Nanobody recognition of a polar surface on the bacterial protein Fic

A surface rich in charged and polar side chains poses a chemical problem: water already solvates it well, so a binder must replace the hydrogen bonds it displaces and make use of what little nonpolar area there is. The site considered here, on the bacterial cell filamentation protein Fic, is such a surface. The binder is a nanobody, numbered sequentially along its chain. All structures and outcomes are computed, and no experiment supports them.

Target sequence: MNNSEILIYLAADGKIKIDVRLEDETVWLTQDHMAGLFGKSKKTISEHIRNIFSEREQDEQVVVRNFRTTTRHGAMPDKTQSREVQFYNLDMIISVGYRVKSHQGTQFRIWATQRLKEYIALTRTK

Starting nanobody: QVQLVESGGGSAQPGGSLRLSCAVSGSNFDVHSMGWFRQAPGKQRELVARIYRSSSTPNYADSVKGRFTISRDNGWNTVYLQSNSLKPEDSAVYYCNVKVYDKETYERYPYWGQGTQVTVSS

Co-folded model of the target and the binder:
């Protein structure tokens, strides 16, 4: 397990920074991370994710992983169950990003396009 | 807050049948999927069968296709596993697994039953 931290600094105003998990050569974000990234409520992000699966845009077995988070939340300190939290890979993050209607969603799409262009350029100059 | 009660395990002869049941109770959630996993001694827990609320086609492990049938009631309160043509290799602890959408947190959470033993004599 790699607990690498990458701050994603989106776009022109530079206002969004999130910690990401890098594993299996992709990024993994929670719903809370995507809510911050896209400037939407967690409820809205959750609804997009449910619709993405209902419309079969993404394969849940591919784009979702569970990682255990050890939060020492004081509500139940004698319970040993750490909560498994679902993380979504880059493919799902992009799918959500193309559904959100926000400035942050637009900046994410511009950023993602630029990263793909850089990869194509790097591959061709090899 | 979500509670699972498994039943239907026990012993069978090769070629026999068992029907496993898992009842889901609690409040403030929507069922996303229900399924069965199993774990034999010294092995990792493996998927046996799963049904998703959003899909019409259940998923089965290759080792049980054609022999096991997963089903559920109309209310998504109980999932069943009809286990036919049992083999000694099917001996394991069977765990009910239910994933829910929590209406307060908007997260999906897996819940596991305590497990029920299935033993197929050789």
């Amino acid at each position: 397990m790699n607990n690498s931290e990458i701050l994603i600094y989106l776009a022109a105003d530079g206002k969004i920074k999130i910690d990401v998990r890098l594993e299996d050569e992709t990024v993994w974000l929670t719903q809370d991370h995507m809510a911050g990234l896209f400037g939407k409520s967690k409820k809205t992000i959750s609804e997009h994710i449910r619709n993405i699966f209902s419309e079969r845009e993404q394969d849940e077995q591919v784009v979702v992983r569970n990682f255990r988070t050890t939060t020492r939340h004081g509500a139940m300190p004698d319970k040993t169950q750490s909560r498994e939290v679902q993380f979504y890979n880059l493919d799902m993050i992009i799918s959500v990003g193309y559904r959100v209607k926000s400035h942050q969603g637009t900046q994410f799409r511009i950023w993602a396009t630029q990263r793909l262009k850089e990869y194509i350029a790097l591959t061709r100059t090899k | 807050q979500v509670q699972l009660v498994e039943s239907g395990g026990g012993s069978a002869q090769p070629g026999g049948s068992l029907r496993l049941s898992c009842a889901v109770s609690g409040s403030n959630f929507d069922v996303h999927s229900m399924g069965w996993f199993r774990q034999a001694p010294g092995k990792q827990r493996e998927l046996v069968a799963r049904i998703y609320r959003s899909s019409s086609t259940p998923n089965y492990a290759d080792s049980v296709k054609g022999r096991f049938t997963i089903s559920r009631d109309n209310g998504w309160n109980t999932v069943y596993l009809q286990s036919n043509s049992l083999k000694p290799e099917d001996s394991a602890v069977y765990y009910c697994n239910v994933k829910v959408y929590d209406k307060e947190t908007y997260e999906r959470y897996p819940y596991w039953g305590q497990g029920t033993q299935v033993t197929v004599s050789s």

The site is mostly helical. It presents the basic Lys42, Lys43 and Arg50, the acidic Glu60, the polar Gln31, Ser46 and Gln61, and the nonpolar Ile49 and Phe53, with Gln86 and Tyr88 on strand. In the starting model, the nanobody's Asp30 in CDR1 pairs with Fic's Arg50, and CDR3 supplies most other contacts. Each round alters the parent sequence, meaning the best design so far.

Round 1. The nanobody's Tyr52 in CDR2 changes to Lys, and Tyr109 in CDR3 to Leu. The first grazes Fic's Glu60 and Gln61, the second its Arg83 and Glu84. The variant underperforms the parent in silico and is dropped. It has no reliable docked position, so the loss cannot be traced to either change.

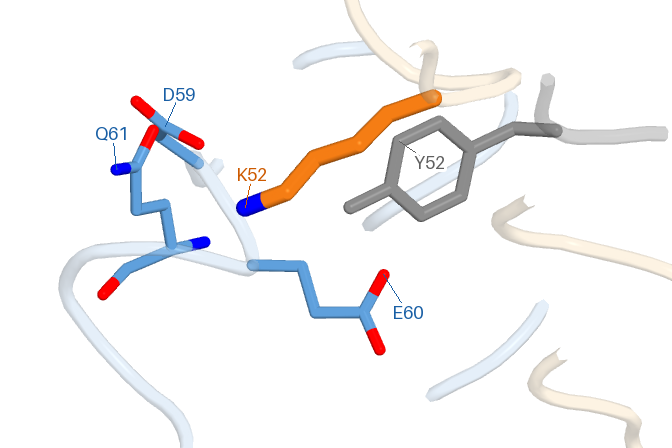
Tyr52 to Lys near Fic's Asp59, Glu60 and Gln61, with the old side chain gray, the new one orange and target residues blue. Only one of the repeated predictions is pictured each time, with dashes for its possible hydrogen bonds; a bond that most other predictions lack is treated as absent in the text.

Round 2. Two CDR3 residues change, Tyr106 to Trp and Arg108 to Lys. Tyr106 rests on Fic's Lys43 and makes backbone hydrogen bonds to Gln31 and Ser46, while Arg108 forms a salt bridge with Glu60 and hydrogen-bonds to Gln86. Predicted affinity is lower, and the parent stays. The model cannot place this variant with confidence. Both changes preserve the class of side chain, but that does not guarantee the same fit.

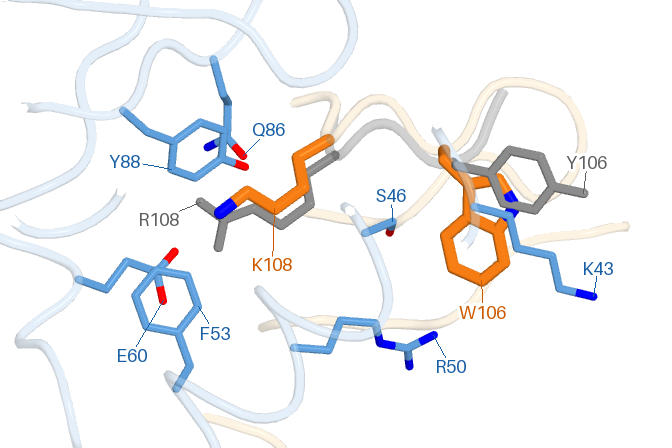
Tyr106 to Trp and Arg108 to Lys, overlaid on the parent's pose, with Fic's Lys43, Ser46, Glu60 and Gln86.

Round 3. Tyr106 to Trp is now paired with Asn59 to Ile, at a CDR2 position that only brushes Fic's Gln61. This combination is less likely to bind, by the model, and is set aside. Its orientation is again uncertain. Suspicion falls on the tryptophan shared with round 2, although neither round isolates it.

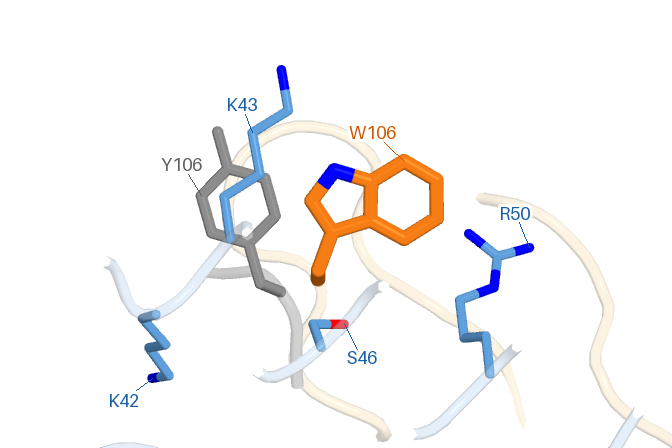
Tyr106 to Trp, overlaid on the parent's pose, beside Fic's Lys42, Lys43, Ser46 and Arg50.

Round 4. The sole change is Tyr106 to Gln, replacing the ring that lies against Fic's Lys43. It is expected to reduce affinity and is not kept. No dependable complex emerges. Glutamine has the same backbone groups for hydrogen bonding, so the side chain probably matters, perhaps because a flat ring suits the hydrocarbon stem of lysine and steadies the loop.

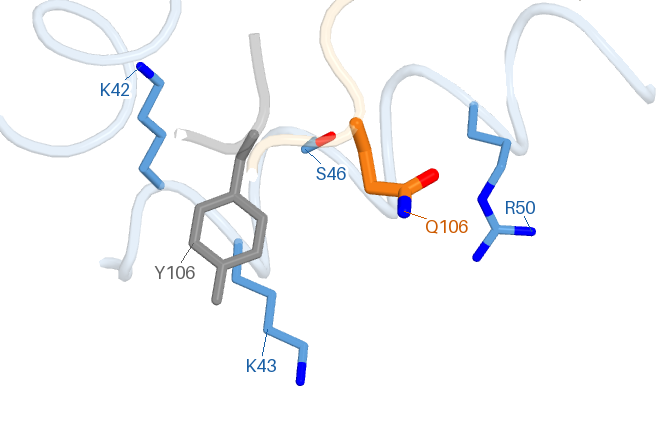
Tyr106 to Gln, with Fic's Lys42, Lys43, Ser46 and Arg50.

Round 5. Arg108 to His alters the nanobody's partner for Fic's Glu60 and Gln86, and Tyr109 to Glu replaces a ring that skims Arg83 and Glu84. Predicted affinity is about the same, so the parent is retained. His108 makes a backbone hydrogen bond to Gln86, Glu109 has no lasting contact, and the nanobody's Tyr101 gains a hydrogen bond to Ser46. The salt bridge from position 108 seems dispensable, or at least its loss can be offset.

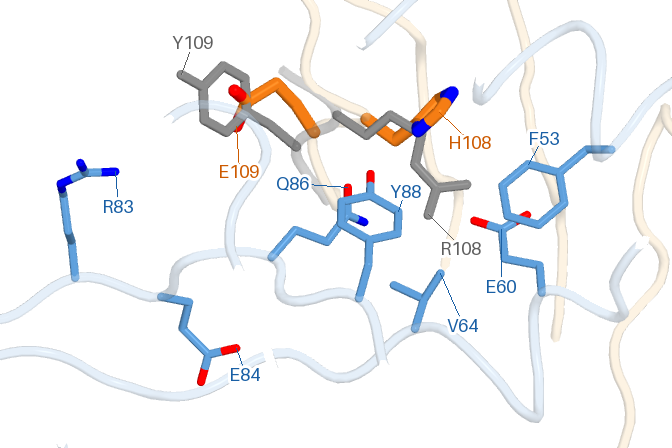
Arg108 to His and Tyr109 to Glu, with Fic's Glu60, Arg83, Glu84 and Gln86.

Round 6. Thr105, a CDR3 residue with a backbone hydrogen bond to Fic's Lys42, changes to Tyr. The variant is predicted to bind more weakly and is discarded. With no trustworthy pose to inspect, one can only infer that a large ring in place of a small, branched side chain disturbs the loop there.

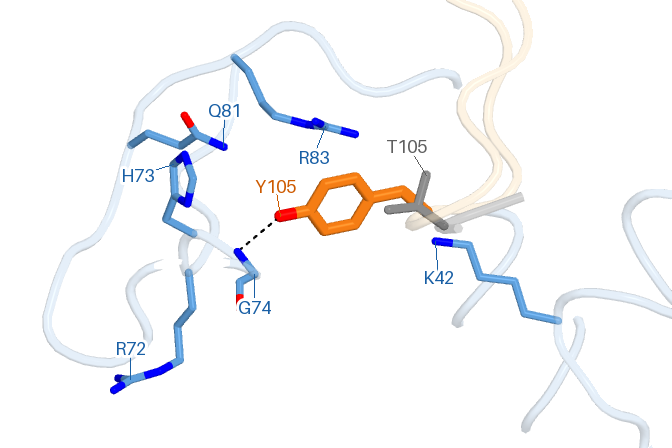
Thr105 to Tyr, with Fic's Lys42, Arg72, His73 and Arg83.

Round 7. Tyr106 to Trp is made alone, at the position that lies on Fic's Lys43. It underperforms in silico, leaving the parent in place, and its docking is unresolved. Tryptophan could therefore account for the losses in rounds 2 and 3 by itself. Aromatic character is apparently not enough; the larger indole may fit poorly where the phenol sits.

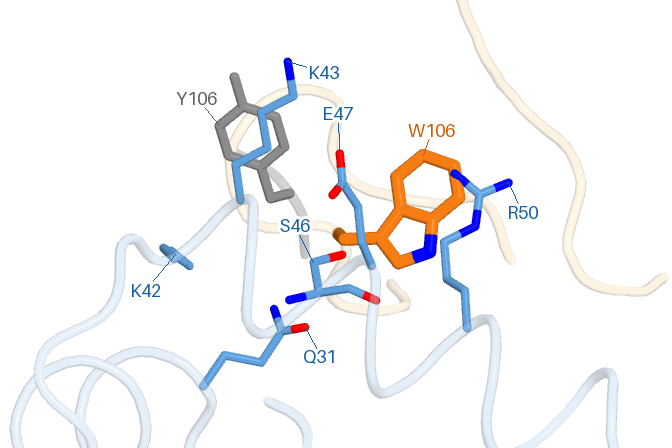
Tyr106 to Trp, overlaid on the parent's pose, with Fic's Gln31, Lys42, Lys43 and Ser46.

Round 8. Asn59, in slight contact with Fic's Gln61, changes to Met. By the model, binding is about as likely as before, and the parent stands. Methionine packs against Gln61, but the nanobody's Arg108 loses its hydrogen bond to Gln86 and comes close to the like-charged Arg50 of Fic. The gain and the costs may cancel.

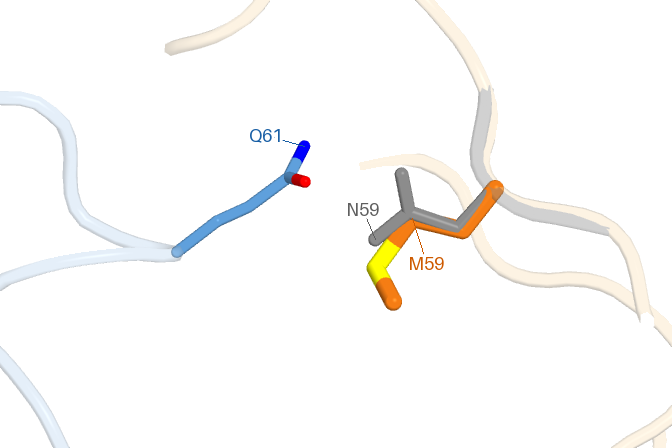
Asn59 to Met beside Fic's Gln61, with the parent nanobody overlaid on the new pose.

Round 9. The nanobody's Ser54, in CDR2 and without a lasting target contact, changes to Ala. The variant outperforms the parent in silico and becomes the new parent sequence. Ala54 makes only a glancing contact with Fic's own Ser54, which hardly explains the gain. An effect on the shape of the loop is possible.

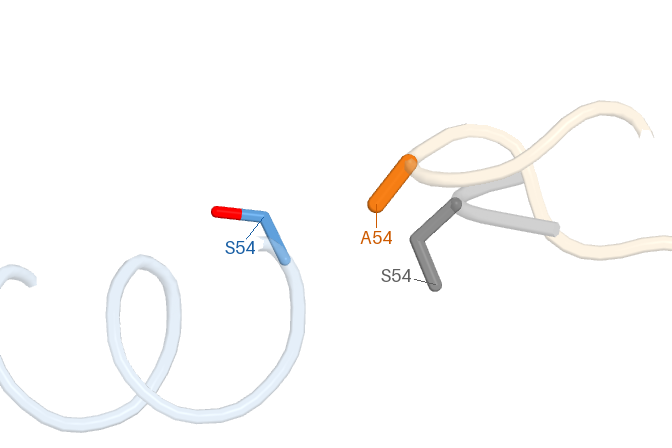
The nanobody's Ser54 to Ala, next to Fic's Ser54.

Round 10. Tyr106 to Arg exchanges the ring on Fic's Lys43 for a flexible cation. Predicted affinity is much lower, and the change is rejected. The model finds no convincing arrangement. Beyond the loss of the tyrosine's fit, repulsion from Fic's Lys42 and Lys43 is a plausible added cost.

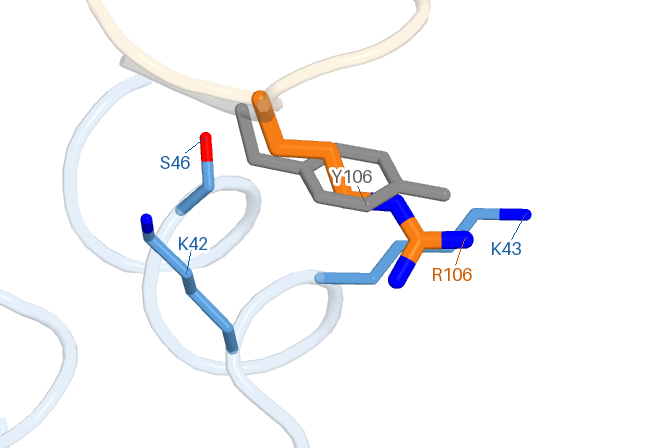
Tyr106 to Arg, overlaid on the parent's pose, with Fic's Lys42, Lys43 and Ser46.

Round 11. Tyr106 to Ser is combined with Glu107 to Tyr. Next to the tyrosine's contact with Fic's Lys43, Glu107 forms a salt bridge with Lys42 and a hydrogen bond to Gln31, though it lies near the acidic Asp32. The pair is far less likely to bind, by the model, and is abandoned. No pose is well supported. Removing both ring and charge probably undoes the hold on the lysines, but the two contributions cannot be separated.

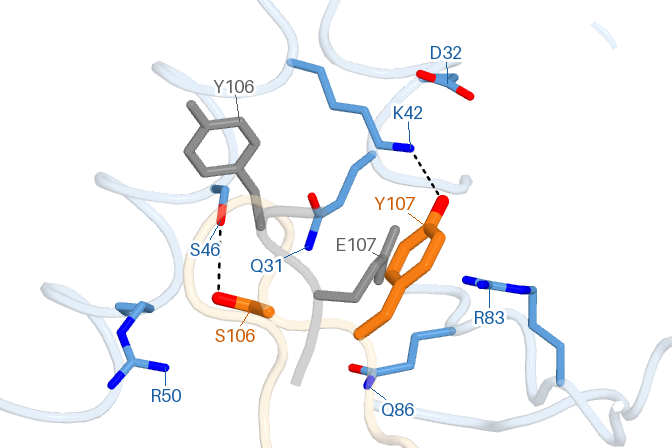
Tyr106 to Ser and Glu107 to Tyr, with Fic's Gln31, Asp32, Lys42 and Ser46.

Round 12. Tyr109, which has no steady contact with Fic in the current parent, changes to Trp. The result is predicted to bind more weakly and is not carried forward. Its placement is uncertain, and contacts do not explain the loss. Since glutamate was tolerated here in round 5, alongside another change, the trouble may be the indole's bulk.

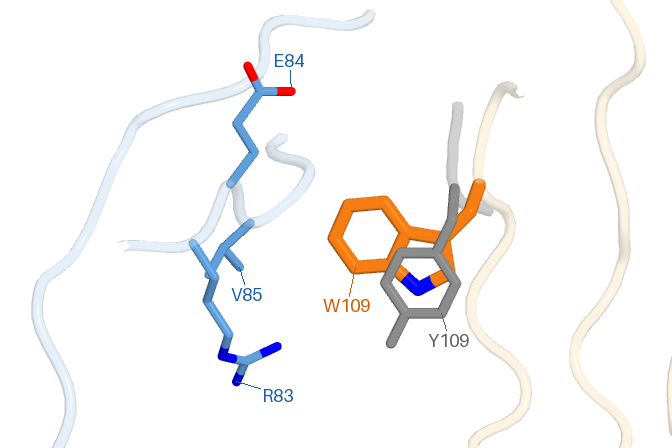
Tyr109 to Trp, near Fic's Arg83, Glu84 and Val85.

Round 13. His32 in CDR1, which packs against Fic's Glu60 and hydrogen-bonds to it, changes to Leu. This is expected to reduce affinity sharply, and the parent is kept. No well-defined complex results. Leucine offers neither a flat ring nor a polar group, and either could matter beside the carboxylate.

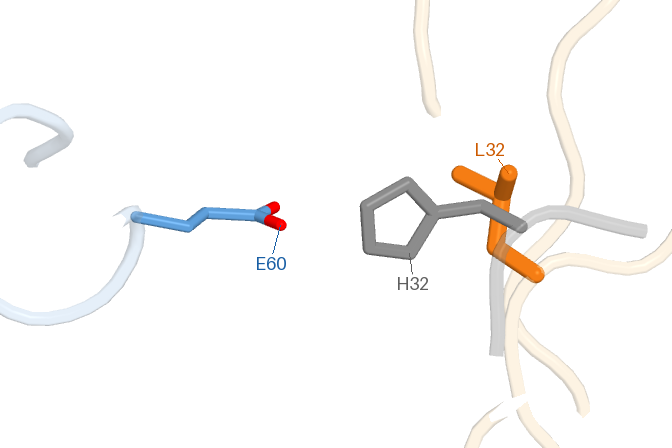
His32 to Leu, beside Fic's Glu60.

Round 14. Val31 in CDR1 changes to Ile, and Ala54 in CDR2 to Gly. The valine has no lasting target contact, and the alanine just reaches Fic's Ser54. The variant is predicted to bind more tightly and takes over as parent. The new residues show no added contact in this comparison, but the interface shifts elsewhere. The nanobody's framework residues Phe37 and Leu47 pack on Fic's Gln61, its Arg50 forms a salt bridge with Glu60, and its Arg108 leaves Gln86. Altered loop conformations may allow this reseating, though neither change can be credited alone.

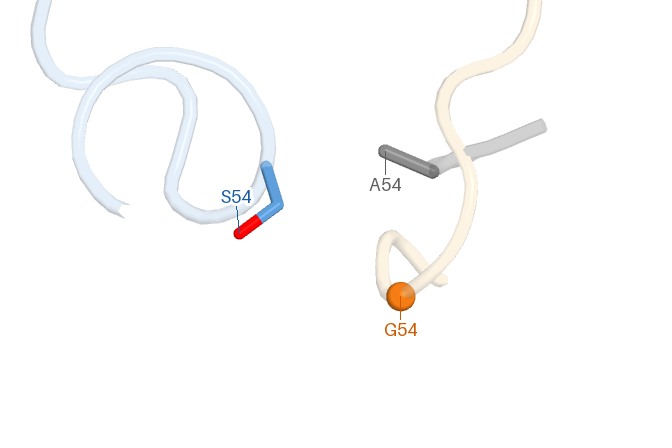
The nanobody's Ala54 to Gly, next to Fic's Ser54.

Round 15. Arg108 changes to Phe. In this parent the arginine packs on Fic's Ile49 and hydrogen-bonds to Gln31, Ser46 and Tyr88. Predicted affinity is higher, and the variant becomes the parent sequence. Phe108 lies against Fic's Ile49 and Arg50 and makes a backbone hydrogen bond to Gln86. The nanobody's His32 now packs on that arginine too, and Tyr101 gains a hydrogen bond to Ser46 as Tyr106 loses one. A neutral ring probably suits this partly nonpolar patch better than a cation, enough to offset the lost hydrogen bonds and the new approach of the nanobody's Arg53 to Fic's Arg50.

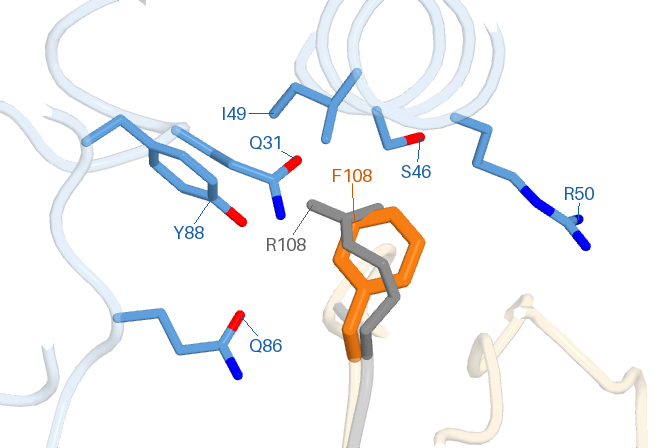
Arg108 to Phe, with Fic's Gln31, Ser46, Ile49, Arg50, Gln86 and Tyr88.

Round 16. His32 to Leu accompanies Glu107 to Asp. The histidine now rests on Fic's Arg50 and Phe53, while the glutamate engages Lys42 and Gln31. The variant underperforms in silico and is dropped. Leu32 keeps only Arg50, and Asp107 keeps the Lys42 salt bridge but loses the packing and the Gln31 hydrogen bond, as might follow from its shorter reach. Phe108 gains contact with Gln31, but the nanobody's Asp30 and Ile31 let go of Fic's Arg50, and Tyr52 no longer packs on Glu60. Either change could be responsible.

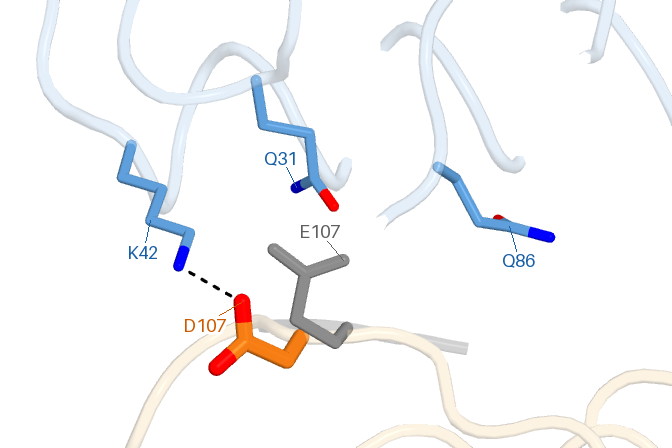
Glu107 to Asp, with Fic's Gln31, Lys42 and Gln86.

Round 17. His32 to Leu is made singly, replacing the ring that lies on Fic's Arg50 and Phe53. Binding is less likely, by the model, so the parent remains. Leucine merely grazes that arginine. The nanobody's Ile31 loses its backbone hydrogen bond and the framework leaves Gln61, although Tyr109 picks up Fic's Arg83. Leucine fares poorly in both poses tested, which suggests that the flat, polar imidazole helps seat CDR1.

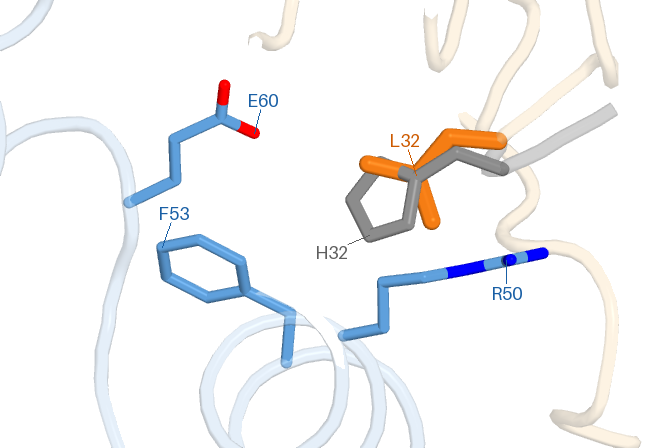
His32 to Leu, with Fic's Arg50, Phe53 and Glu60.

Round 18. Tyr101 in CDR3 changes to Phe. The tyrosine packs on Fic's Ser46 and Arg50 and hydrogen-bonds to the serine. Predicted affinity is essentially unchanged, and the parent is retained. Phe101 keeps the packing without the hydrogen bond, so the ring appears to matter more than the hydroxyl.

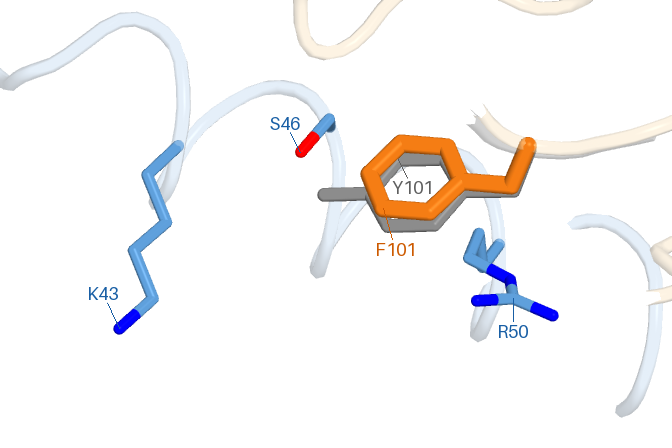
Tyr101 to Phe, with Fic's Lys43, Ser46 and Arg50.

The best design is that of round 15, which carries Val31 to Ile, Ser54 to Gly (by way of Ala) and Arg108 to Phe. It far outperforms the starting nanobody in silico, although its modelled interface is only moderately confident.

Final nanobody: QVQLVESGGGSAQPGGSLRLSCAVSGSNFDIHSMGWFRQAPGKQRELVARIYRGSSTPNYADSVKGRFTISRDNGWNTVYLQSNSLKPEDSAVYYCNVKVYDKETYEFYPYWGQGTQVTVSS

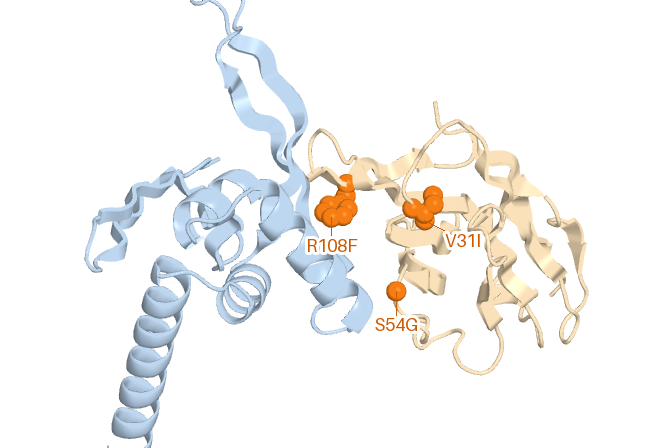
The final complex, with Fic pale blue, the nanobody pale orange and the side chains that differ from the start as orange spheres.

On this target, the predictions favor rings laid against long basic side chains, with opposite charges close by. At Fic's Lys42 and Lys43, that means nanobody Tyr106, flanked by the small Thr105 and the acidic Glu107. Around Fic's Ile49, Arg50 and Phe53, it means Phe108, His32 and either Tyr or Phe at 101, with Asp30 supplying the countercharge. In the final model, Fic's Glu60 is met by the nanobody's Arg50, Lys99 and Tyr52, and its Gln61 by framework Phe37 and Leu47. Small residues are favored at nanobody position 54, possibly for reasons of loop shape.

The predictions disfavor every replacement tried for Tyr106, especially arginine alone or serine combined with loss of the acid at 107. They also disfavor leucine at 32, tyrosine at 105 and tryptophan at 109. A ring appears to help only where its size and shape match the surface beneath it.